# Engineering a nanobody against the phosphocarrier protein HPr

The target is HPr from Eubacteriales, a small protein that relays phosphoryl groups in the bacterial sugar phosphotransferase system.

Target sequence: MVSQKVTIKNPTGLHLRPAGILCKKAMQYRSSIRFRFRNTTANAKSVLSVLGACVKAGDEIEFFCEGSDEKEALTDIVKLVEDGLGE

Starting nanobody sequence: QLQLVESGGGLVQAGGSLRLSCTASGSSYLMGWFRQGPGKEREFVAVIFRSSGDTYYVDSVKGRFTISRDNAKNTLYLQMNSLKSEDTAVYYCAALVQRGDEIYEYWGKGTRVTVSS

Folding the sequences together gives this model.
């Protein structure tokens, strides 16, 4: 299992479109991909779960990837978030 | 633990309307509709938050579909107007429940909507 903290930079946070972009990328990997925010652990492969975490611009979250491709998944997810999730 | 039962699917002519319902066995802070058309991946349709009442829709249904809920009855609705053949799909109700620091996701078995030309 690998993990990394990342700050959400895009102005709408993990709203519908950024959440969909994150979920689509997460679905490319076999590993489980979750993130922790405050008292919430969310599944990055579920648009519903990502929206339900209510993450806003400027919030810090921690991704956890576990599986055969966990390092590649974490690298790609962190890069996608740092690039602003299409915003 | 949470039970979700969809109803209201059926056969409808293009341009017509249909209202889907989903009854939950308990409260949920976020509910939504997803759909899976023939030979396609499941896609997001709409969500509604319990407390704020905020709603979000996929672009292809904006202006035609309306998500709503009745919190006293734990029931979610999807009003579908101006239906197109592309709206043909199995429609799934989904819900989130937070217990402690875990988010649990529950799904209904789906209700079929067929839009004929």
């Amino acid at each position: 299992m690998v993990s990394q903290k990342v700050t959400i930079k895009n102005p709408t946070g993990l709203h519908l479109r950024p959440a969909g972009i994150l979920c689509k990328k997460a679905m490319q990997y076999r590993s489980s991909i979750r993130f922790r925010f405050r008292n919430t652990t969310a599944n990055a492969k579920s648009v519903l779960s990502v929206l339900g975490a209510c993450v806003k611009a400027g919030d810090e979250i921690e991704f956890f990837c576990e599986g055969s491709d966990e390092k590649e998944a974490l690298t790609d997810i962190v890069k996608l978030v740092e690039d602003g999730l299409g915003e | 633990q949470l039970q979700l039962v969809e109803s209201g699917g059926g056969l409808v002519q293009a341009g017509g309307s249909l209202r889907l319902s989903c009854t939950a066995s308990g409260s949920s802070y976020l509910m939504g509709w997803f759909r899976q058309g023939p030979g396609k991946e499941r896609e997001f349709v709409a969500v509604i938050f319990r407390s704020s009442g905020d709603t979000y829709y996929v672009d292809s249904v904006k202006g035609r579909f309306t998500i709503s809920r009745d919190n006293a009855k734990n029931t979610l609705y999807l009003q579908m107007n101006s239906l197109k053949s592309e709206d043909t799909a199995v429609y799934y109700c989904a819900a989130l429940v937070q217990r402690g620091d875990e988010i649990y996701e529950y799904w209904g078995k789906g209700t079929r909507v067929t839009v004929s030309s």

The site on HPr spans a strand (Thr40, Thr41, Ala42), a helical surface (Leu16, Leu48, Ser49, Leu51, Gly52, Ala53) and nearby loops (His15, Asn39, Ser46, Cys54). Target residues are labeled HPr below, and all others belong to the nanobody. Numbering runs sequentially along each chain and follows no antibody scheme.

All structures and binding outcomes here are computed predictions, not measurements. Each candidate is made from, and compared with, the parent sequence, meaning the best design so far.

## Leu30→Asp + Glu105→Trp

Leu30 rests against HPr Leu48 and Leu51, while Glu105 hydrogen-bonds to HPr Ser46. The modeled complex suggests that this pair of mutations loosens binding, so the parent sequence stays. The candidate has no reliable pose, but a charge beside two leucines and a lost hydrogen bond are both plausible costs.

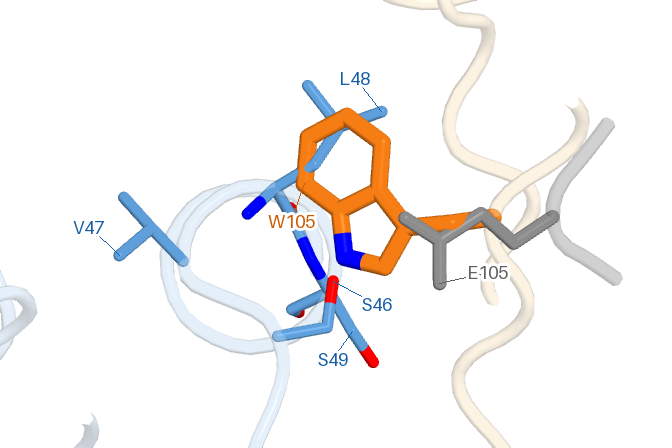
Glu105→Trp, overlaid on the parent's pose, with the old side chain gray, the new one orange, and HPr Ser46, Val47, Leu48 and Ser49 blue. Here and below, any dashes link polar atoms that lie close in one sampled model; a bond that most other predictions lack is treated as absent in the text.

## Ala94→Tyr + Ile103→Ser

Ala94 grazes HPr Leu48, and Ile103 lies against HPr Thr40. Once both mutations are in the sequence, predicted affinity is lower, and neither is kept. The new geometry is uncertain: tyrosine may crowd its surroundings, or serine may offer too little nonpolar surface.

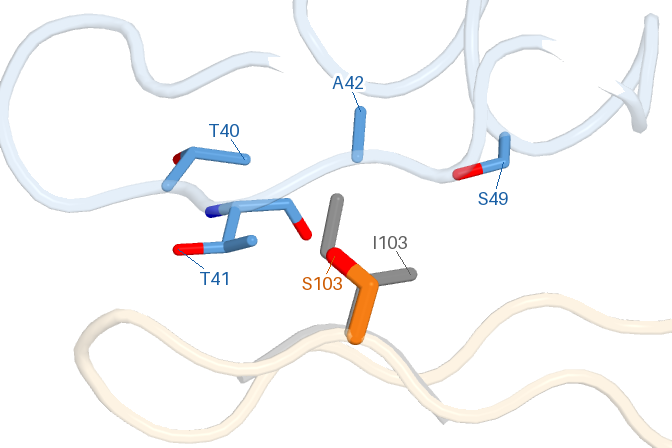
Ile103→Ser, overlaid on the parent's pose, near HPr Thr40, Thr41, Ala42 and Ser49.

## Gln98→Thr

Gln98 hydrogen-bonds to HPr Thr40 and the backbone of HPr Asn39. Swapping in threonine is expected to leave the nanobody about as good a binder, and the parent sequence is retained. Threonine's contacts cannot be assigned, but glutamine seems dispensable in this background.

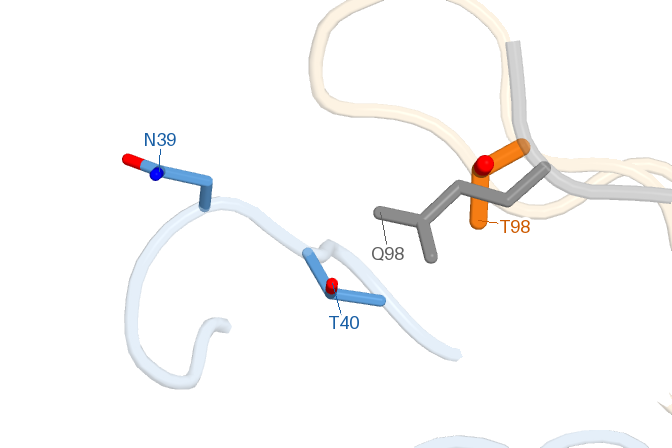
Gln98→Thr beside HPr Asn39 and Thr40.

## Leu30→Ile + Tyr104→Ser

Leu30 contacts HPr Leu48 and Leu51, whereas Tyr104 has no lasting contact with the target. This candidate's computed affinity decreases, and it is set aside. Without a dependable pose, the cause remains open: isoleucine branches closer to the backbone and may fit poorly, or Tyr104 may support its own loop.

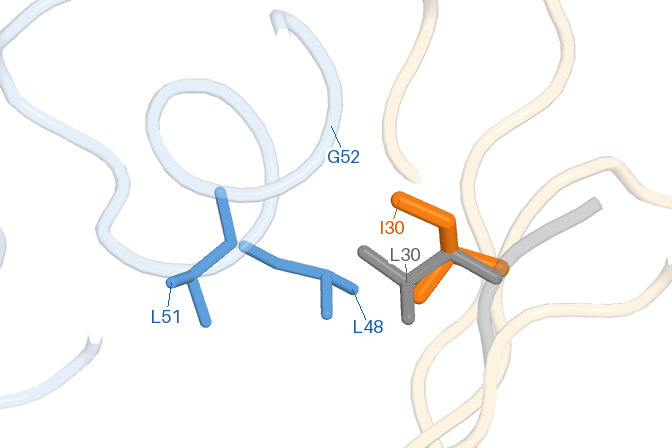
Leu30→Ile facing HPr Leu48, Leu51 and Gly52.

## Leu30→Ile + Asp101→Gly

Leu30 meets the same two HPr leucines, while Asp101 forms a salt bridge with HPr Arg36 and a backbone-to-backbone hydrogen bond with HPr Thr41. For this candidate, the predicted strength of binding persists at about the same level, so the parent sequence stands. Its contacts are unresolved, and the mutations could be individually neutral or could offset each other.

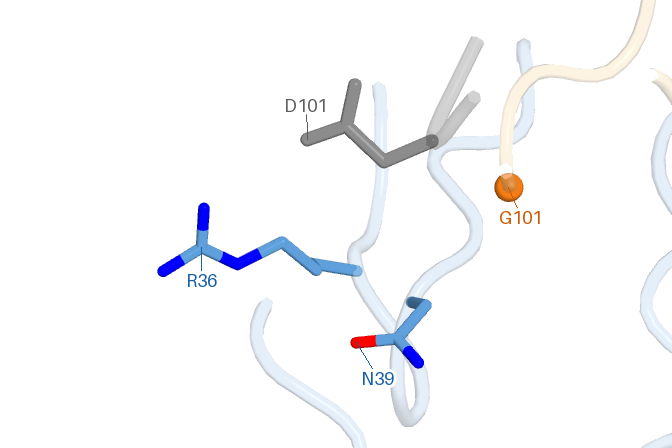
Asp101→Gly near HPr Arg36 and Asn39.

## Tyr29→Gly

Tyr29 lies against HPr Gly52 and hydrogen-bonds to its backbone. Modeling suggests that glycine here loosens binding, and tyrosine stays. No trustworthy pose emerges, but removing the side chain presumably sacrifices its contacts and may make the loop more flexible.

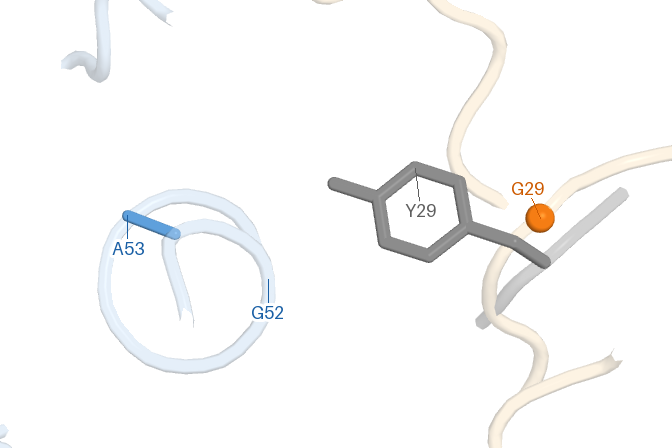
Tyr29→Gly beside HPr Gly52 and Ala53.

## Asp101→Gly

Asp101, with its salt bridge to HPr Arg36 and backbone bond to HPr Thr41, now changes alone. Once glycine is in the sequence, predicted affinity is much higher, and this candidate becomes the parent sequence.

The salt bridge disappears, but the backbone bond survives. Ile103 gains its own backbone bond to HPr Thr41 and new packing against HPr Ala42 and Ala53. Glycine probably lets the loop settle along the target strand, a fit worth more than the charge pair. The result also implies that Leu30→Ile cancels this benefit when the two are combined.

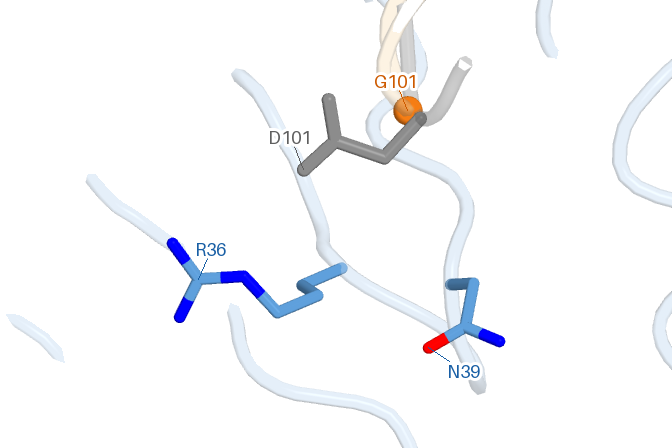
The single mutation Asp101→Gly, with HPr Arg36 and Asn39.

## Glu102→Tyr + Ile103→Phe

Glu102 forms a salt bridge with HPr Arg34. Ile103 touches HPr Thr40, Thr41, Ala42 and Ala53 and bonds to the strand's backbone. Swapping in the two aromatic residues is predicted to make a stronger binder, and both are carried forward.

Tyr102 trades the salt bridge for packing against HPr Thr41. Phe103 loses its contacts with that threonine but reaches HPr Ser49 and Gly52. Elsewhere, Phe44, Phe49 and Leu96 gain contacts with HPr Leu51, Gly52 and Ser49, respectively. Broader packing likely outweighs the lost polar bonds, though neither mutation can be credited alone.

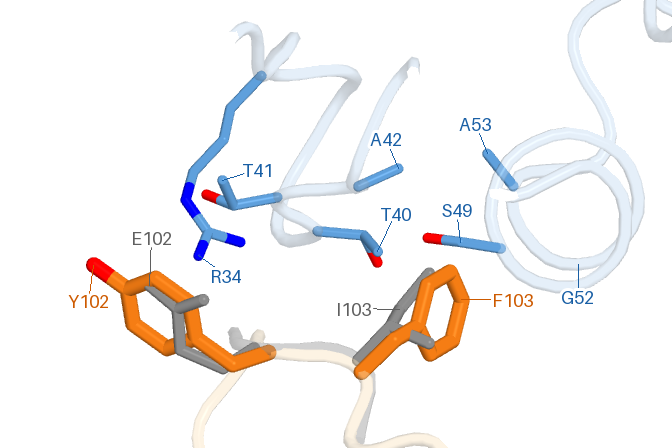
Glu102→Tyr + Ile103→Phe among HPr Arg34, Thr40, Thr41, Ala42, Ser49, Gly52 and Ala53.

## Ala94→Phe + Phe103→Glu

Ala94 only brushes HPr Leu48, while Phe103 bridges the HPr strand (Thr40, Ala42) and helix (Ser49, Gly52, Ala53). The candidate's computed affinity decreases sharply, and it is dropped. It cannot be placed with confidence, but burying a carboxylate among these small, uncharged residues is probably costly, and bulk at position 94 may add strain.

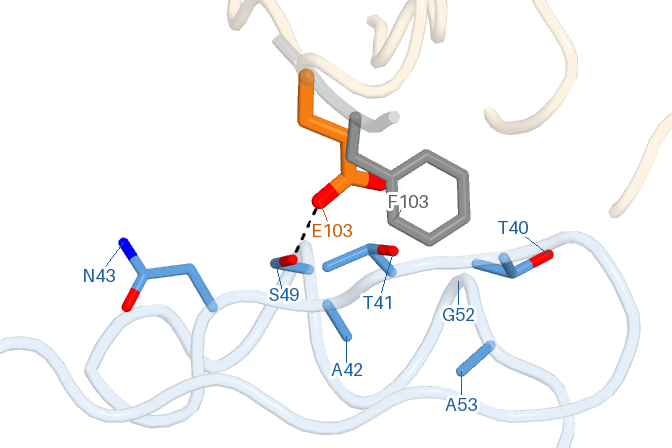
Phe103→Glu amid HPr Thr40 to Asn43, Ser49, Gly52 and Ala53.

## Phe49→Asp + Phe103→Met

Phe49 covers HPr Gly52 and Cys54, and Phe103 lies between the target's strand and helix. For this candidate, the predicted strength of binding shrinks greatly, so both phenylalanines stay. The new contacts are uncertain, although losing two rings and adding a charge plausibly undermines nonpolar packing.

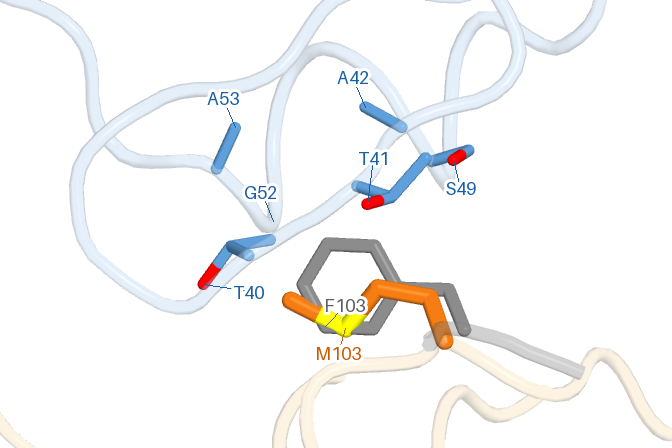
Phe103→Met with HPr Thr40 to Ala42, Ser49, Gly52 and Ala53.

## Tyr29→Asn + Tyr56→Arg

Tyr29 touches and hydrogen-bonds to HPr Gly52, while Tyr56 leans on HPr His15. The modeled complex suggests that these mutations loosen binding, and the parent sequence is kept.

Arg56 still meets HPr His15, but Asn29 makes no stable contact, perhaps because it is too short. Phe44 and Phe49 also lose touch with HPr Leu51 and Gly52, respectively.

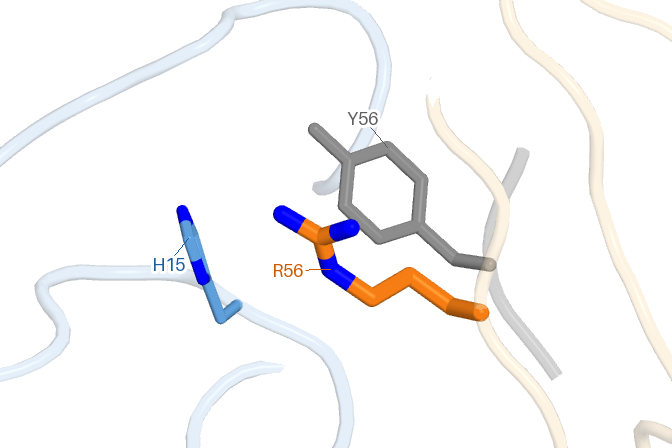
Tyr56→Arg next to HPr His15.

## Tyr29→Lys + Phe103→Tyr

Tyr29 bonds to the backbone of HPr Gly52, a residue that both it and Phe103 pack against. Once lysine and tyrosine are in place, predicted affinity is higher, and this candidate becomes the parent sequence.

Lys29 keeps the hydrogen bond but not the packing. Tyr103 adds a hydrogen bond to the backbone of HPr Gly52 and pairs its own backbone with that of HPr Thr41. Gln98 gains packing against HPr Thr40, while position 103 loses HPr Ser49 and Phe44 loses HPr Leu51. The added hydrogen bonds may explain the gain, but the two mutations are not tested separately.

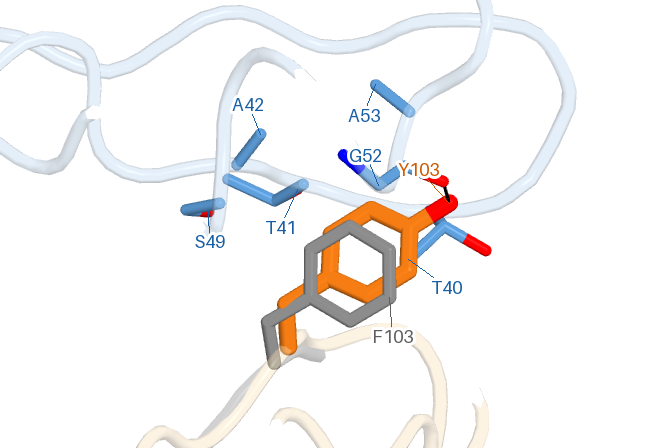
Phe103→Tyr with HPr Thr40 to Ala42, Ser49, Gly52 and Ala53.

## Gln98→Leu + Gly101→His

Gln98 both touches and hydrogen-bonds to HPr Thr40, and Gly101 pairs with the backbone of HPr Thr41. Swapping in leucine and histidine is expected to leave a weaker binder, so neither is adopted.

Leu98 retains the packing but loses the hydrogen bond. His101 keeps the backbone pairing and adds a bond to the backbone of HPr Asn39. That addition apparently fails to repay the loss of glutamine's bond, glycine's flexibility, or both.

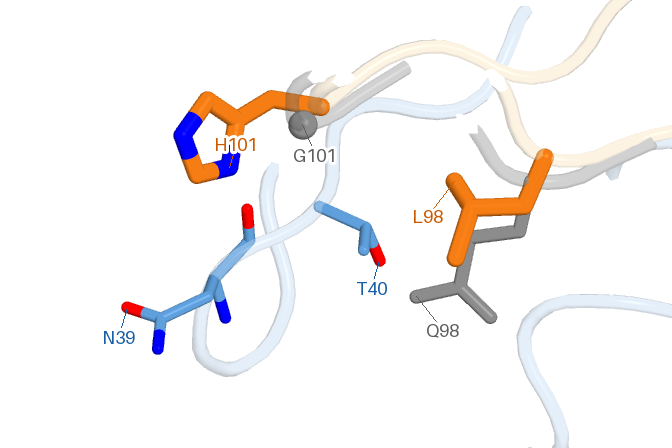
Gln98→Leu + Gly101→His beside HPr Asn39 and Thr40.

## Tyr102→Leu

Tyr102 rests on HPr Thr41. The leucine candidate's computed affinity decreases, and tyrosine is retained. Leu102 only skims HPr Thr40 and Thr41, and Tyr103 now touches the latter without its backbone hydrogen bond. The ring at position 102 may therefore help align the loop with the strand.

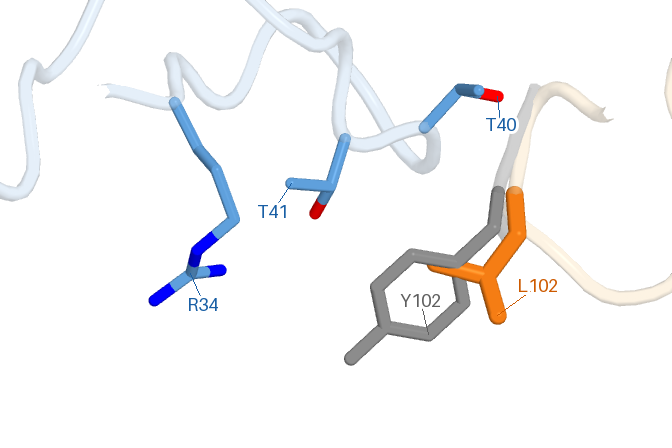
Tyr102→Leu near HPr Arg34, Thr40 and Thr41.

## Tyr102→Arg + Tyr103→Met

Tyr102 contacts HPr Thr41, while Tyr103 hydrogen-bonds to HPr Thr41 and Gly52. For this candidate, the modeled strength of binding shrinks markedly, and both tyrosines stay.

Arg102 finds no steady partner, possibly because HPr Arg34 repels it. Met103 packs between strand and helix but makes neither hydrogen bond, and Gln98 loses its packing against HPr Thr40. Filling the space appears insufficient.

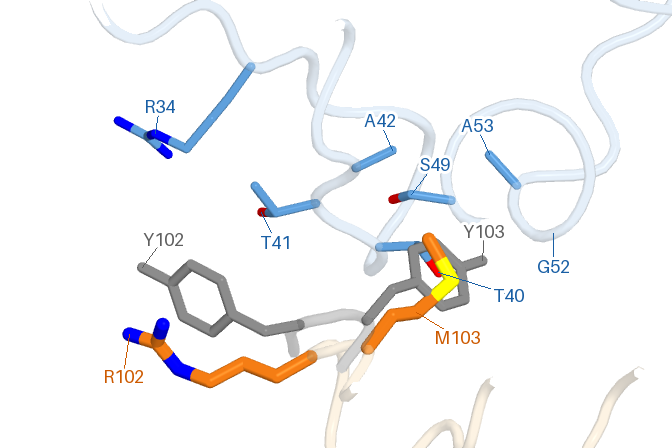
Tyr102→Arg + Tyr103→Met among HPr Arg34, Thr40 to Ala42, Ser49, Gly52 and Ala53.

## Tyr56→Asn + Gly101→Ile

Tyr56 sits against HPr His15, and Gly101 bonds to the backbone of HPr Thr41. The modeled complex suggests that this pair loosens binding substantially, so it is discarded.

Asn56 loses the histidine contact. Ile101 keeps its backbone bond and touches HPr Asn39, but Gln98 lets go of HPr Thr40, and Tyr103 loses its bond to HPr Thr41. A branched residue at position 101 may distort the loop, though its share of the loss is unknown.

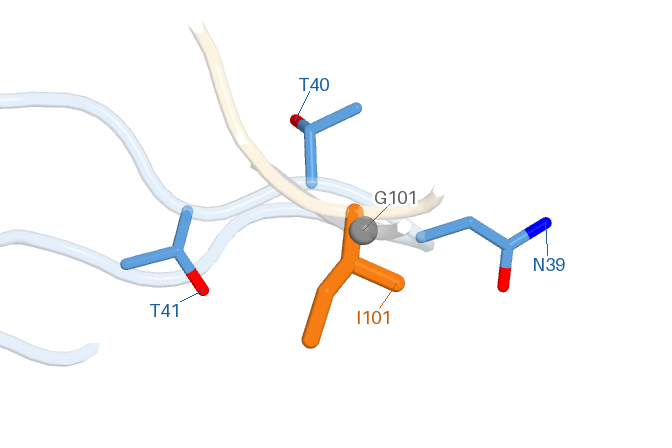
Gly101→Ile alongside HPr Asn39, Thr40 and Thr41.

## Ala95→Tyr

Ala95 makes only glancing contact with HPr Leu48. Once tyrosine is in the sequence, predicted affinity is lower, and alanine stays. Tyr95 makes the same marginal contact, and Leu30 gains packing against HPr Leu51, so the contacts do not explain the decline.

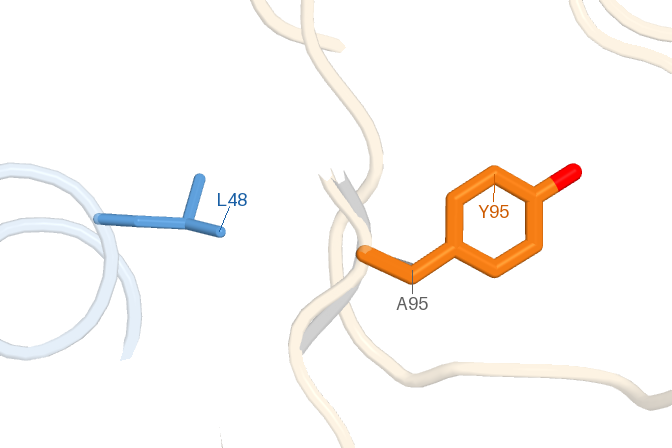
Ala95→Tyr near HPr Leu48.

## Lys29→Ala + Glu105→Gln

Lys29 hydrogen-bonds to the backbone of HPr Gly52, and Glu105 to HPr Ser46. Swapping in alanine and glutamine is predicted to leave a much weaker binder, and the parent sequence stands.

Ala29 has no persistent contact. Gln105 keeps the serine bond, and both it and Val47 gain packing against HPr Leu48. The penalty may come from the missing bond at position 29, the missing charge at position 105, or both.

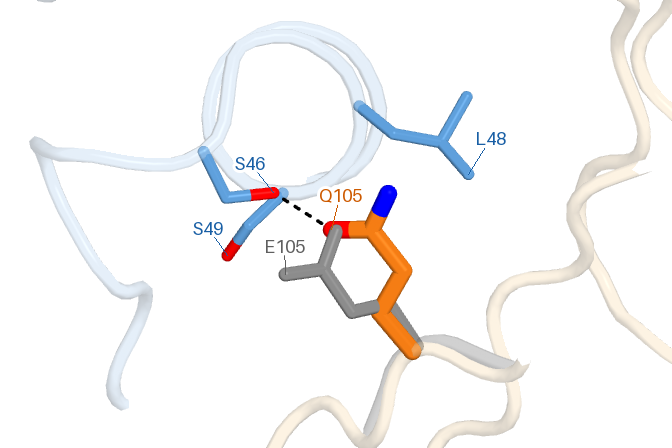
Glu105→Gln beside HPr Ser46, Leu48 and Ser49.

## Lys29→Thr + Leu30→Phe

Lys29 reaches the backbone of HPr Gly52, while Leu30 lies against HPr Leu48. This candidate's computed affinity decreases steeply, and neither mutation is kept.

Thr29 loses the hydrogen bond, while Phe30 spreads across HPr Leu48, Leu51 and Gly52. Threonine is probably too short, and the larger ring may crowd the helix even as it touches more of it.

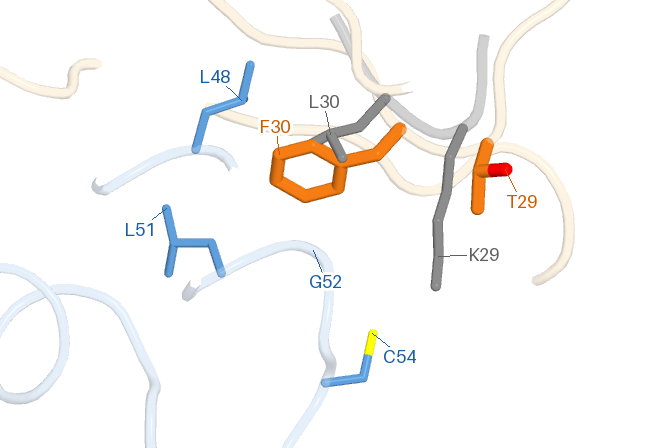
Lys29→Thr + Leu30→Phe facing HPr Leu48, Leu51, Gly52 and Cys54.

## Tyr29→Lys + Asp101→Gly + Glu102→Tyr + Ile103→Tyr

The best design overall carries these four mutations. It is predicted to bind far more strongly than the starting nanobody, and its interface is modeled with confidence.

Final sequence: QLQLVESGGGLVQAGGSLRLSCTASGSSKLMGWFRQGPGKEREFVAVIFRSSGDTYYVDSVKGRFTISRDNAKNTLYLQMNSLKSEDTAVYYCAALVQRGGYYYEYWGKGTRVTVSS

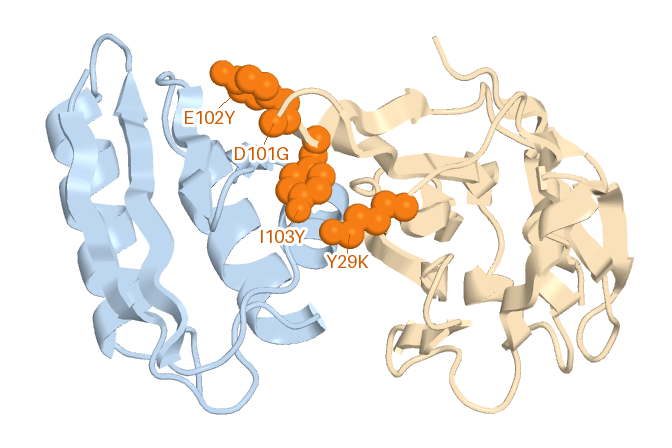
The whole final complex, with HPr pale blue, the nanobody pale orange, and side chains that differ from the start as orange spheres.

## What HPr wants from a binder

The predictions favor a loop that pairs its backbone with HPr Thr41. Glycine at position 101 gives the clearest single gain, and tyrosine is preferred to leucine at 102. The best design places another tyrosine at 103, where it packs between strand and helix and hydrogen-bonds to both. Salt bridges to HPr Arg34 and Arg36 appear expendable.

Around this loop, the favored designs have a long hydrogen-bond donor at position 29, lysine or tyrosine, that reaches the backbone of HPr Gly52. Nonpolar side chains cover much of the remaining site: Leu30 and Leu96 on HPr Leu48, Phe44 on HPr Leu16, and Phe49 on HPr Cys54. Tyr56 rests on HPr His15, while Gln98 and Glu105 hydrogen-bond to HPr Thr40 and Ser46, respectively.

The predictions disfavor short side chains at position 29, isoleucine at 30 and tyrosine at 95. With less certainty, because the evidence comes from paired mutations, they also disfavor bulk at 94 or 101, acidic residues at 30, 49 or 103, and replacement of Tyr56 or Glu105. Extra contacts alone do not reliably raise predicted affinity, so a design should first preserve the fit along the HPr strand and the hydrogen bonds to HPr Gly52.